# Mutations in a minibinder against a Vibrio YdcF family protein

The target is a YdcF family protein from Vibrio.

Target sequence: MQHTLILALGKRLVNNQLTLEGESRVSALVEWLAAKQFSNPVIGFCGGYTGGQSVSEASAMADAFIQQCLKRGLNPSEMTLVLEQESTNTIENIECMAQALIDKGIFTAGADIDVIFASNDYHLKRIFEIQSLMDEQGLLRVLKQRCAEHGLNLHIDSSLGHHILAPYPYCCDRAALFLLMDEITPYRV

Starting binder sequence: MSKVEKIKKYLKENGLEELIPKLDKWVKINERIADWALFEVENHDKDSVIDFFDDIGAAVEKYGLR

The predicted pose of the binder on its target:
Amino acid sequence: MQHTLILALGKRLVNNQLTLEGESRVSALVEWLAAKQFSNPVIGFCGGYTGGQSVSEASAMADAFIQQCLKRGLNPSEMTLVLEQESTNTIENIECMAQALIDKGIFTAGADIDVIFASNDYHLKRIFEIQSLMDEQGLLRVLKQRCAEHGLNLHIDSSLGHHILAPYPYCCDRAALFLLMDEITPYRV
Amino acid sequence: MSKVEKIKKYLKENGLEELIPKLDKWVKINERIADWALFEVENHDKDSVIDFFDDIGAAVEKYGLR
């Protein structure tokens, strides 16, 4: 059976609260879900405690997600929400979420899982560029390998358009927006 | 000023000079890292720069960015 796993990647909090960037990731996810009609989505929120914060990035995103869903007319109780609260970087986001899914028994061994990332446009672009530069050991291959060791078959599309891209929220004018668009393509020397 | 020199200037001015040896090591592995670091220092706040260095550190040190 084909399953969908949405992975919302964490952003550092400020004063135990989401930044505009973190909020934008949640808003993009909520709007994407409102436009789609997925049966029983599984949504993982990734990110632990950084910078001496007393709230995890995952829990802050999940709380904001629930509130935004309710305002948007979505019912988060019909979704499966998973918190991964041990990671402190993007690679650990991936590794720790795989372990959390396994520990909670969300998917049975042999499941085929289509993975959709939710994060800012610049961030996902960089993740896929890092994957490209790691050759045979690509970053996203680590996620697939870790899950496969526990019987989960992850399918991760390398096309950015498959994923949930939150526009970088700090671009305040047209020139800054064009710079961000340039930074989404391969960087020039 | 070169990309690396601009990045180092930012790190020194913002109390992040302990990251300079990491930057130097990583850029020797792959010059692309300087492009990403320059984006961060020019367009993001200090906390995002710190997060970027944590992400690259994990990529280089755990999985061998090449």

All structures and binding effects described here are computed predictions, and none comes from a laboratory measurement.

## Tryptophan in place of Glu40 and Asp51, tyrosine in place of Asp55

The binder's Glu40 (helix 3) and Asp51 (helix 4) form salt bridges with the target's Arg126 and Arg12 respectively, while its Asp55 (helix 4) hydrogen-bonds to target Thr90. In terms of predicted binding, the three aromatic replacements make the binder far inferior to the starting design.

No reliable bound arrangement emerges. Trading three acids for bulky rings probably sacrifices both charge pairing and fit.

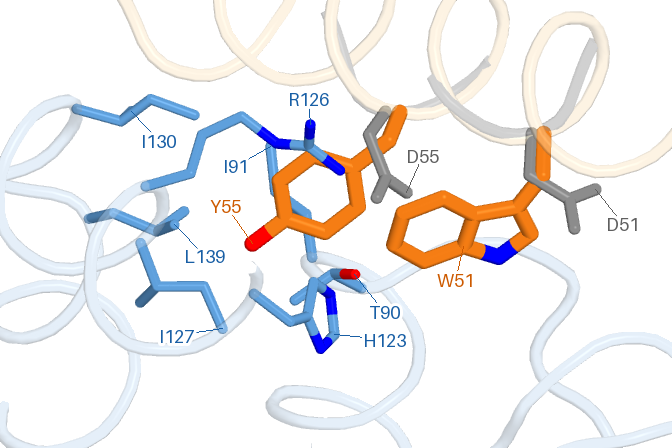
Tyrosine in place of Asp55 and tryptophan in place of Asp51, overlaid on the earlier pose near target Thr90 and Arg126, with old side chains gray, new ones orange and target residues blue. The close-ups each come from a single predicted structure, whose polar contacts are dashed; the text follows the consensus of the predictions, so the two can differ.

## Serine in place of Lys3, methionine in place of Trp36, histidine in place of Glu42

In helix 3, Trp36 lies against the target's Arg126, Glu129, Ile130 and Leu133, hydrogen-bonding to Glu129. Lys3 and Glu42 have no lasting target contacts. If these mutations are introduced, binding is expected to improve, and all three are carried forward.

Met36 touches target Arg126, Glu129 and Leu180, His42 hydrogen-bonds to target Asp173, and Ser3 makes no contact. The binder's Ile33 and Ala59 now reach target Leu133 and Ile91. Flexible methionine may let the helices settle closer, but no mutation can be credited alone.

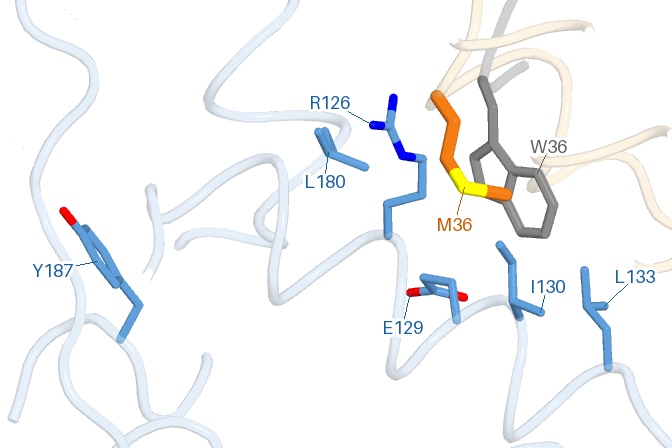
Methionine in place of Trp36, near target Arg126, Glu129 and Leu180.

## Glutamate in place of Asp47, phenylalanine in place of Tyr63

Both sit in helix 4. Asp47 rests against target Arg12, while Tyr63 covers target Ile91, Met134, Leu139 and Val142 and hydrogen-bonds to Glu95. The pair probably leaves the binder holding the target much less tightly, by prediction, than the best design so far.

Glu47 still touches Arg12, but Phe63 loses Ile91 and Glu95. The missing hydroxyl, which may anchor the ring, is the likelier cause, though the two mutations are not separated.

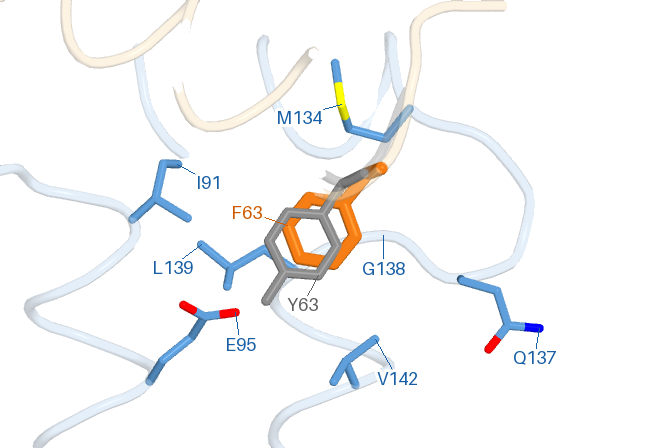
Phenylalanine in place of Tyr63, near target Ile91, Glu95 and Met134.

## Glycine in place of Leu38

Leu38, in helix 3, has no persistent contact with the target. Against the best design so far, glycine is predicted to leave binding about unchanged, and it is not kept.

Gly38 makes no contact either. The binder's Asn43 loses a hydrogen bond to target Tyr168, and its Lys62 gains a salt bridge with target Glu92. The side chain at 38 appears to matter little to the interface.

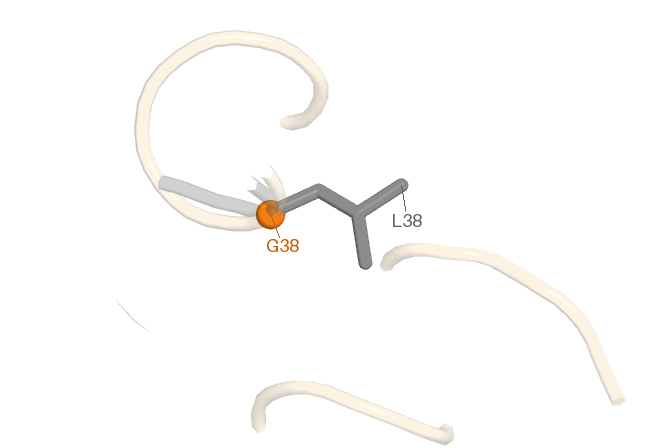
Glycine in place of Leu38, with the old binder overlaid on the new pose and no target residue close enough to draw.

## Serine in place of Arg32

Arg32, in helix 3, forms a salt bridge with target Glu129 and hydrogen-bonds to the backbone of target Leu179 and Leu180, although it lies near the target's like-charged Lys125. Our model suggests that serine hinders recognition of the target, so arginine stays.

Ser32 only grazes target Leu133. It is presumably too short to replace arginine's polar contacts.

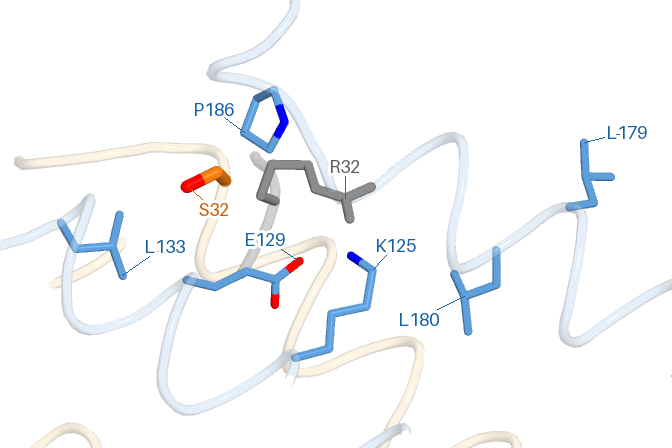
Serine in place of Arg32, near target Glu129, Leu179 and Leu180.

## Asparagine in place of Asp55

Asp55 hydrogen-bonds to the side chain and backbone of target Thr90 and now also pairs with target Arg126. For binding, asparagine is predicted to make the binder far inferior to the best design so far.

The binder shifts on the target. Asn55 hydrogen-bonds to the backbone of target Ile91, while the binder's Asn43 and His44 lose target Tyr168. Since asparagine is nearly the same size as aspartate, the carboxylate's charge and hydrogen-bonding pattern seem to be what fix the pose.

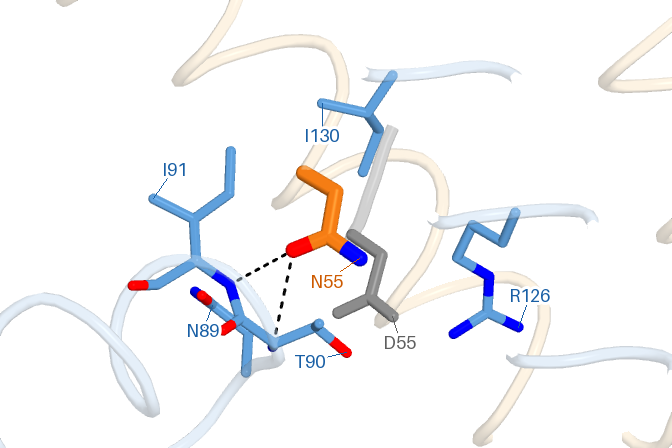
Asparagine in place of Asp55, near target Thr90, Ile91 and Arg126.

## Valine in place of Ile33

Ile33, in helix 3, leans against target Leu133. If valine is introduced, modelled binding weakens, so isoleucine stays.

Val33 hardly reaches Leu133, and binder hydrogen bonds to target Tyr168 and Lys11 disappear. Being one carbon shorter probably loosens this hydrophobic contact.

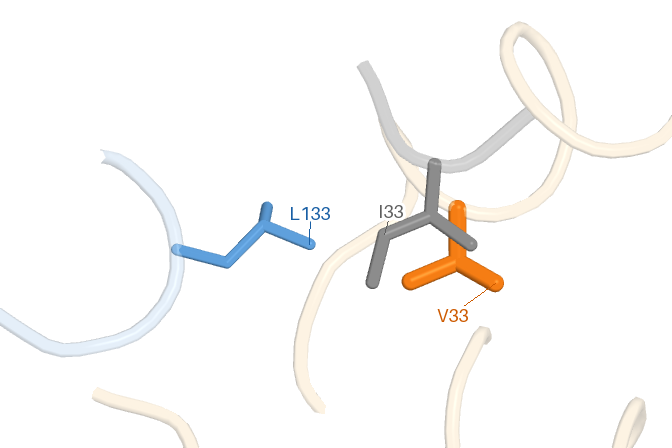
Valine in place of Ile33, beside target Leu133.

## Threonine in place of His44

His44, in the loop between helices 3 and 4, touches target Tyr122 and Tyr168 and hydrogen-bonds to target Glu21. Threonine likely leaves the binder gripping the target more tightly in the prediction, and it is carried forward.

Thr44 keeps only Tyr122. The binder's Phe39 gains contact with target Lys125, and its Ser48 backbone hydrogen-bonds to target Arg126. A smaller loop residue may let its neighbours seat better, although the contacts do not clearly explain the gain.

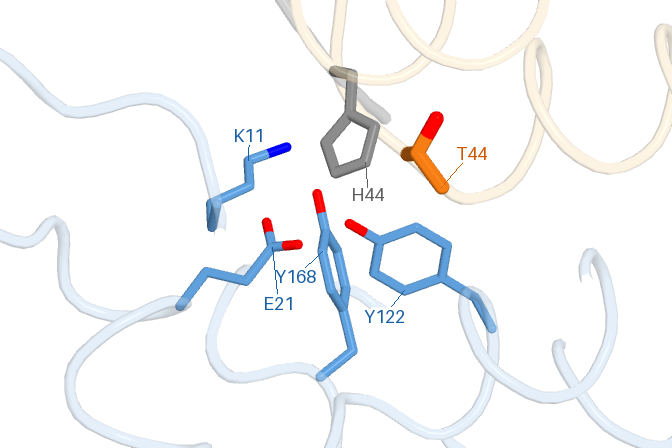
Threonine in place of His44, near target Glu21, Tyr122 and Tyr168.

## Tyrosine in place of Glu31, serine in place of Met36

In helix 3, Glu31 has no regular target partner, while Met36 lies against target Glu129 and Leu133. Against the best design so far, the pair is predicted to give an about equal binder, and it is not adopted.

Tyr31 makes no contact, and Ser36 hydrogen-bonds to Glu129. That bond may offset the lost packing, suggesting that position 36 does not need bulk.

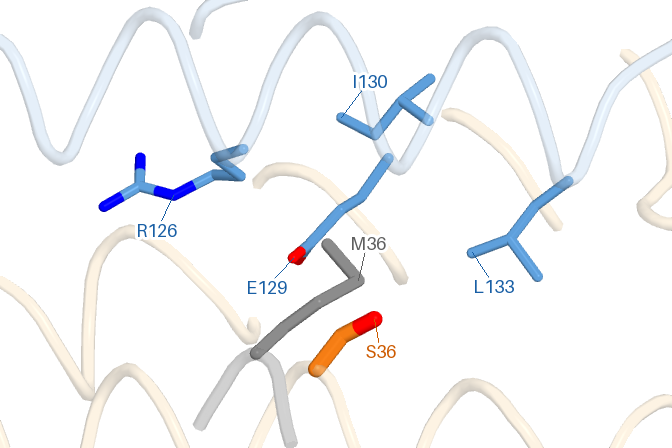
Serine in place of Met36, near target Glu129 and Leu133.

## Arginine in place of Thr44, glutamate in place of Ile50

Thr44 sits against target Tyr122, and Ile50, in helix 4, just brushes target Arg12. Our model suggests that these mutations severely hinder recognition of the target.

The binder has no dependable placement. Arginine may crowd the loop site, or glutamate may destabilize helix 4, but there are no trustworthy contacts to decide between them.

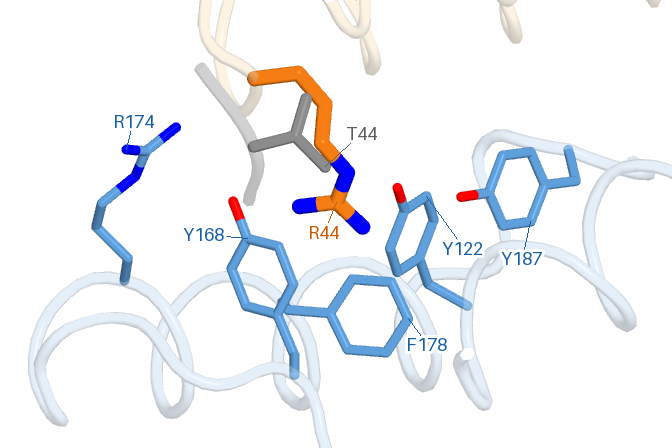
Arginine in place of Thr44, with target Tyr122, Tyr168 and Arg174.

## Tyrosine in place of Glu40

Glu40 makes a salt bridge with target Arg126. In terms of computed binding, tyrosine leaves the binder far below the best design so far.

Tyr40 touches and hydrogen-bonds to both target Tyr122 and Arg126, but the binder's Ser48 loses its bond to Arg126 and its Met36 leaves target Leu133. A neutral ring apparently cannot replace the charge pair, and its bulk may displace neighbours.

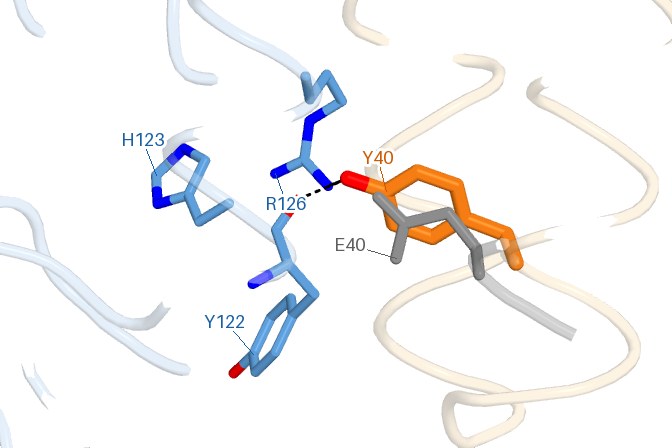
Tyrosine in place of Glu40, near target Tyr122, His123 and Arg126.

## Valine in place of Asn43, serine in place of Asp55

Asn43, ending helix 3, has only glancing contacts around target Tyr168, whereas Asp55 holds target Thr90 and Arg126. With both mutations introduced, binding is expected to weaken greatly.

Val43 remains marginal, and Ser55 makes none of aspartate's bonds. The binder's Asp51 also loses its salt bridge with target Arg12. Given the earlier asparagine result, position 55 is the likely cause.

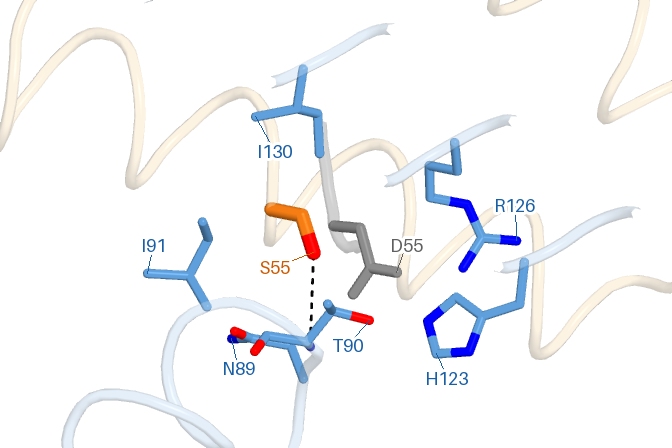
Serine in place of Asp55, near target Thr90 and Arg126.

## Tyrosine in place of Trp26, alanine in place of Ser48

Trp26, in helix 2, has no stable target contact. Ser48, in helix 4, hydrogen-bonds to target Lys11 and Tyr122 and, through its backbone, to Arg126. The pair probably gives tighter predicted binding, and both mutations are carried forward.

Ala48 nestles against Tyr122 and keeps the backbone bond, while the binder's Arg32 regains its salt bridge with target Glu129. Alanine favors helices and may suit the aromatic neighbour, but Tyr26, though it makes no target contact, could also contribute.

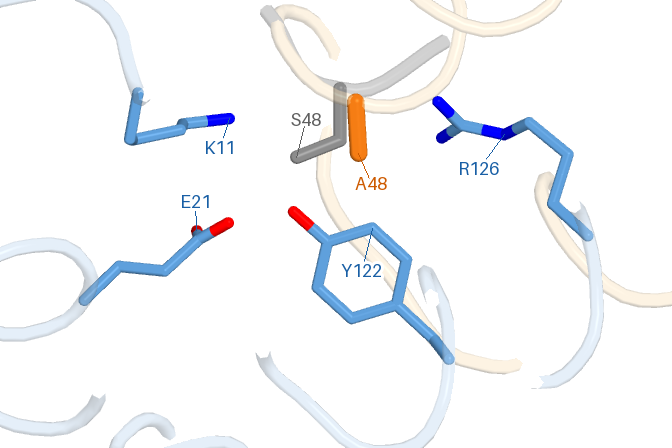
Alanine in place of Ser48, near target Lys11, Tyr122 and Arg126.

## Methionine in place of Ala59

Ala59, in helix 4, sits against target Ile91. Compared with the best design so far, methionine is predicted to make a poorer binder.

Met59 reaches target Ile130, Leu133 and Met134 instead, and the binder's Tyr63 loses a hydrogen bond to target Arg146. The longer side chain may wedge the helix away despite its hydrophobic surroundings.

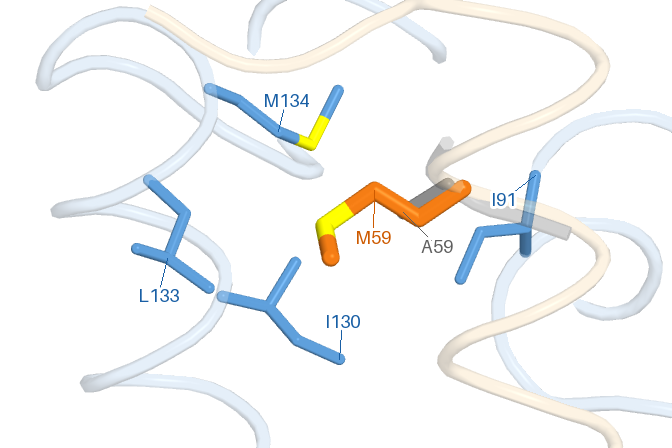
Methionine in place of Ala59, among target Ile91, Ile130, Leu133 and Met134.

## Phenylalanine in place of Met36, histidine in place of Thr44, serine in place of Ala48

Met36 touches target Glu129 and Leu133, Thr44 and Ala48 both touch target Tyr122, and the Ala48 backbone bonds to target Arg126. Our model suggests that the combination strongly impairs recognition.

Phe36 adds contact with target Tyr187 and His44 keeps Tyr122, but Ser48 only skims Arg126. The binder's Arg32 and Lys62 lose their salt bridges. All three side chains grow, so crowding is plausible, though their shares are unknown.

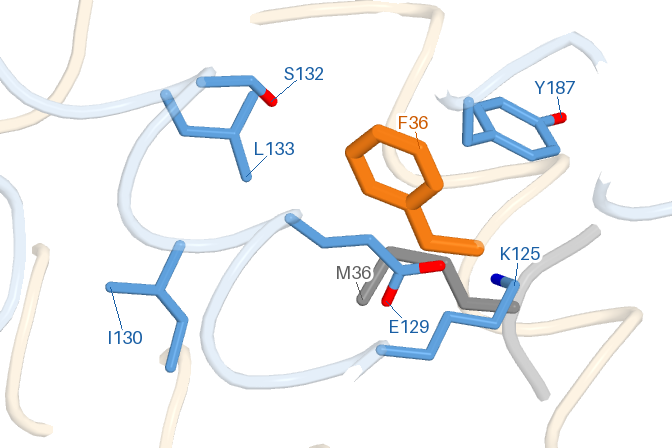
Phenylalanine in place of Met36, near target Glu129, Leu133 and Tyr187.

## Alanine in place of Glu40, glutamate in place of Asp54

Glu40 pairs with target Arg126, while Asp54, in helix 4, lightly touches target Asn89. For predicted binding, these mutations make the binder inferior to the best design so far.

Ala40 loses contact with the target and Glu54 remains peripheral. As with tyrosine at 40, the missing salt bridge is the probable reason.

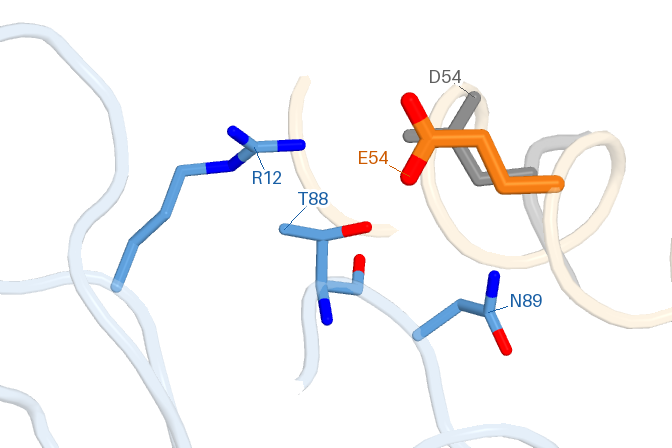
Glutamate in place of Asp54, near target Arg12, Thr88 and Asn89.

## Glycine in place of Ala48

Ala48 contacts target Tyr122 with its methyl group and target Arg126 with its backbone. If glycine is introduced, binding is expected to stay about the same, and alanine is retained.

Gly48 keeps the backbone hydrogen bond but loses Tyr122, and the binder's Arg32 no longer pairs with target Glu129. The methyl group thus seems dispensable.

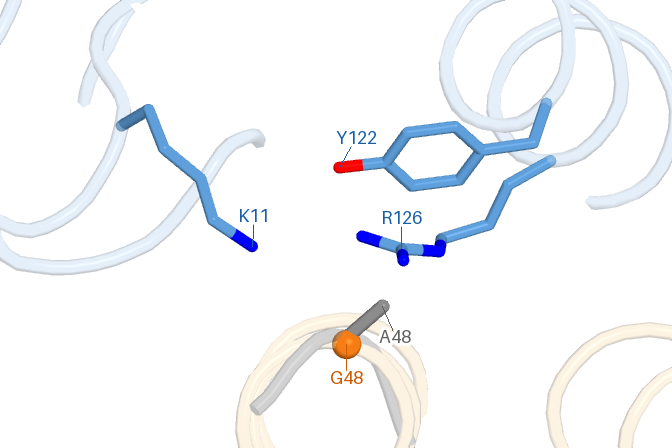
Glycine in place of Ala48, near target Lys11, Tyr122 and Arg126.

## The final design

The best design overall carries Ser3, Tyr26, Met36, His42, Thr44 and Ala48. It is predicted to bind far better than the starting design, with a confidently modelled interface.

Final binder sequence: MSSVEKIKKYLKENGLEELIPKLDKYVKINERIADMALFEVHNTDKDAVIDFFDDIGAAVEKYGLR

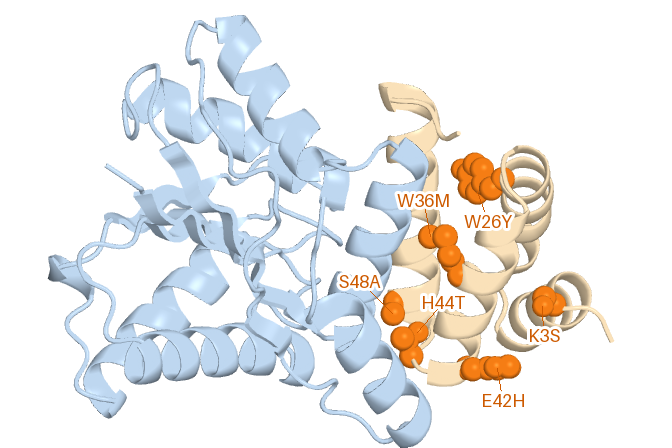
The final complex, with the target pale blue, the binder pale orange and side chains that differ from the start as orange spheres.

## What the predictions favor against this target

The predictions favor acids facing the target's basic residues. The binder's Asp55 and Glu40 both pair with target Arg126, and Asp55 also bonds to target Thr90. Every design that replaces either loses predicted binding. Binder Asp51 pairs with target Lys11 and Arg12, though it is never changed alone. Near target Glu129, arginine at binder position 32 is preferred to serine.

The target's hydrophobic surface around Ile91, Leu133 and Met134 appears to need a close fit: isoleucine at binder position 33, a small alanine at 59, and probably tyrosine at 63, whose hydroxyl reaches target Glu95 and Arg146.

Beside target Tyr122, compact binder residues are favored, with threonine at 44 and alanine or glycine at 48. Methionine or serine appears acceptable at 36. The models argue against neutralizing the central acids, shortening Arg32 or Ile33, and adding bulk at 40, 44 or 59, even when the larger side chain makes new contacts.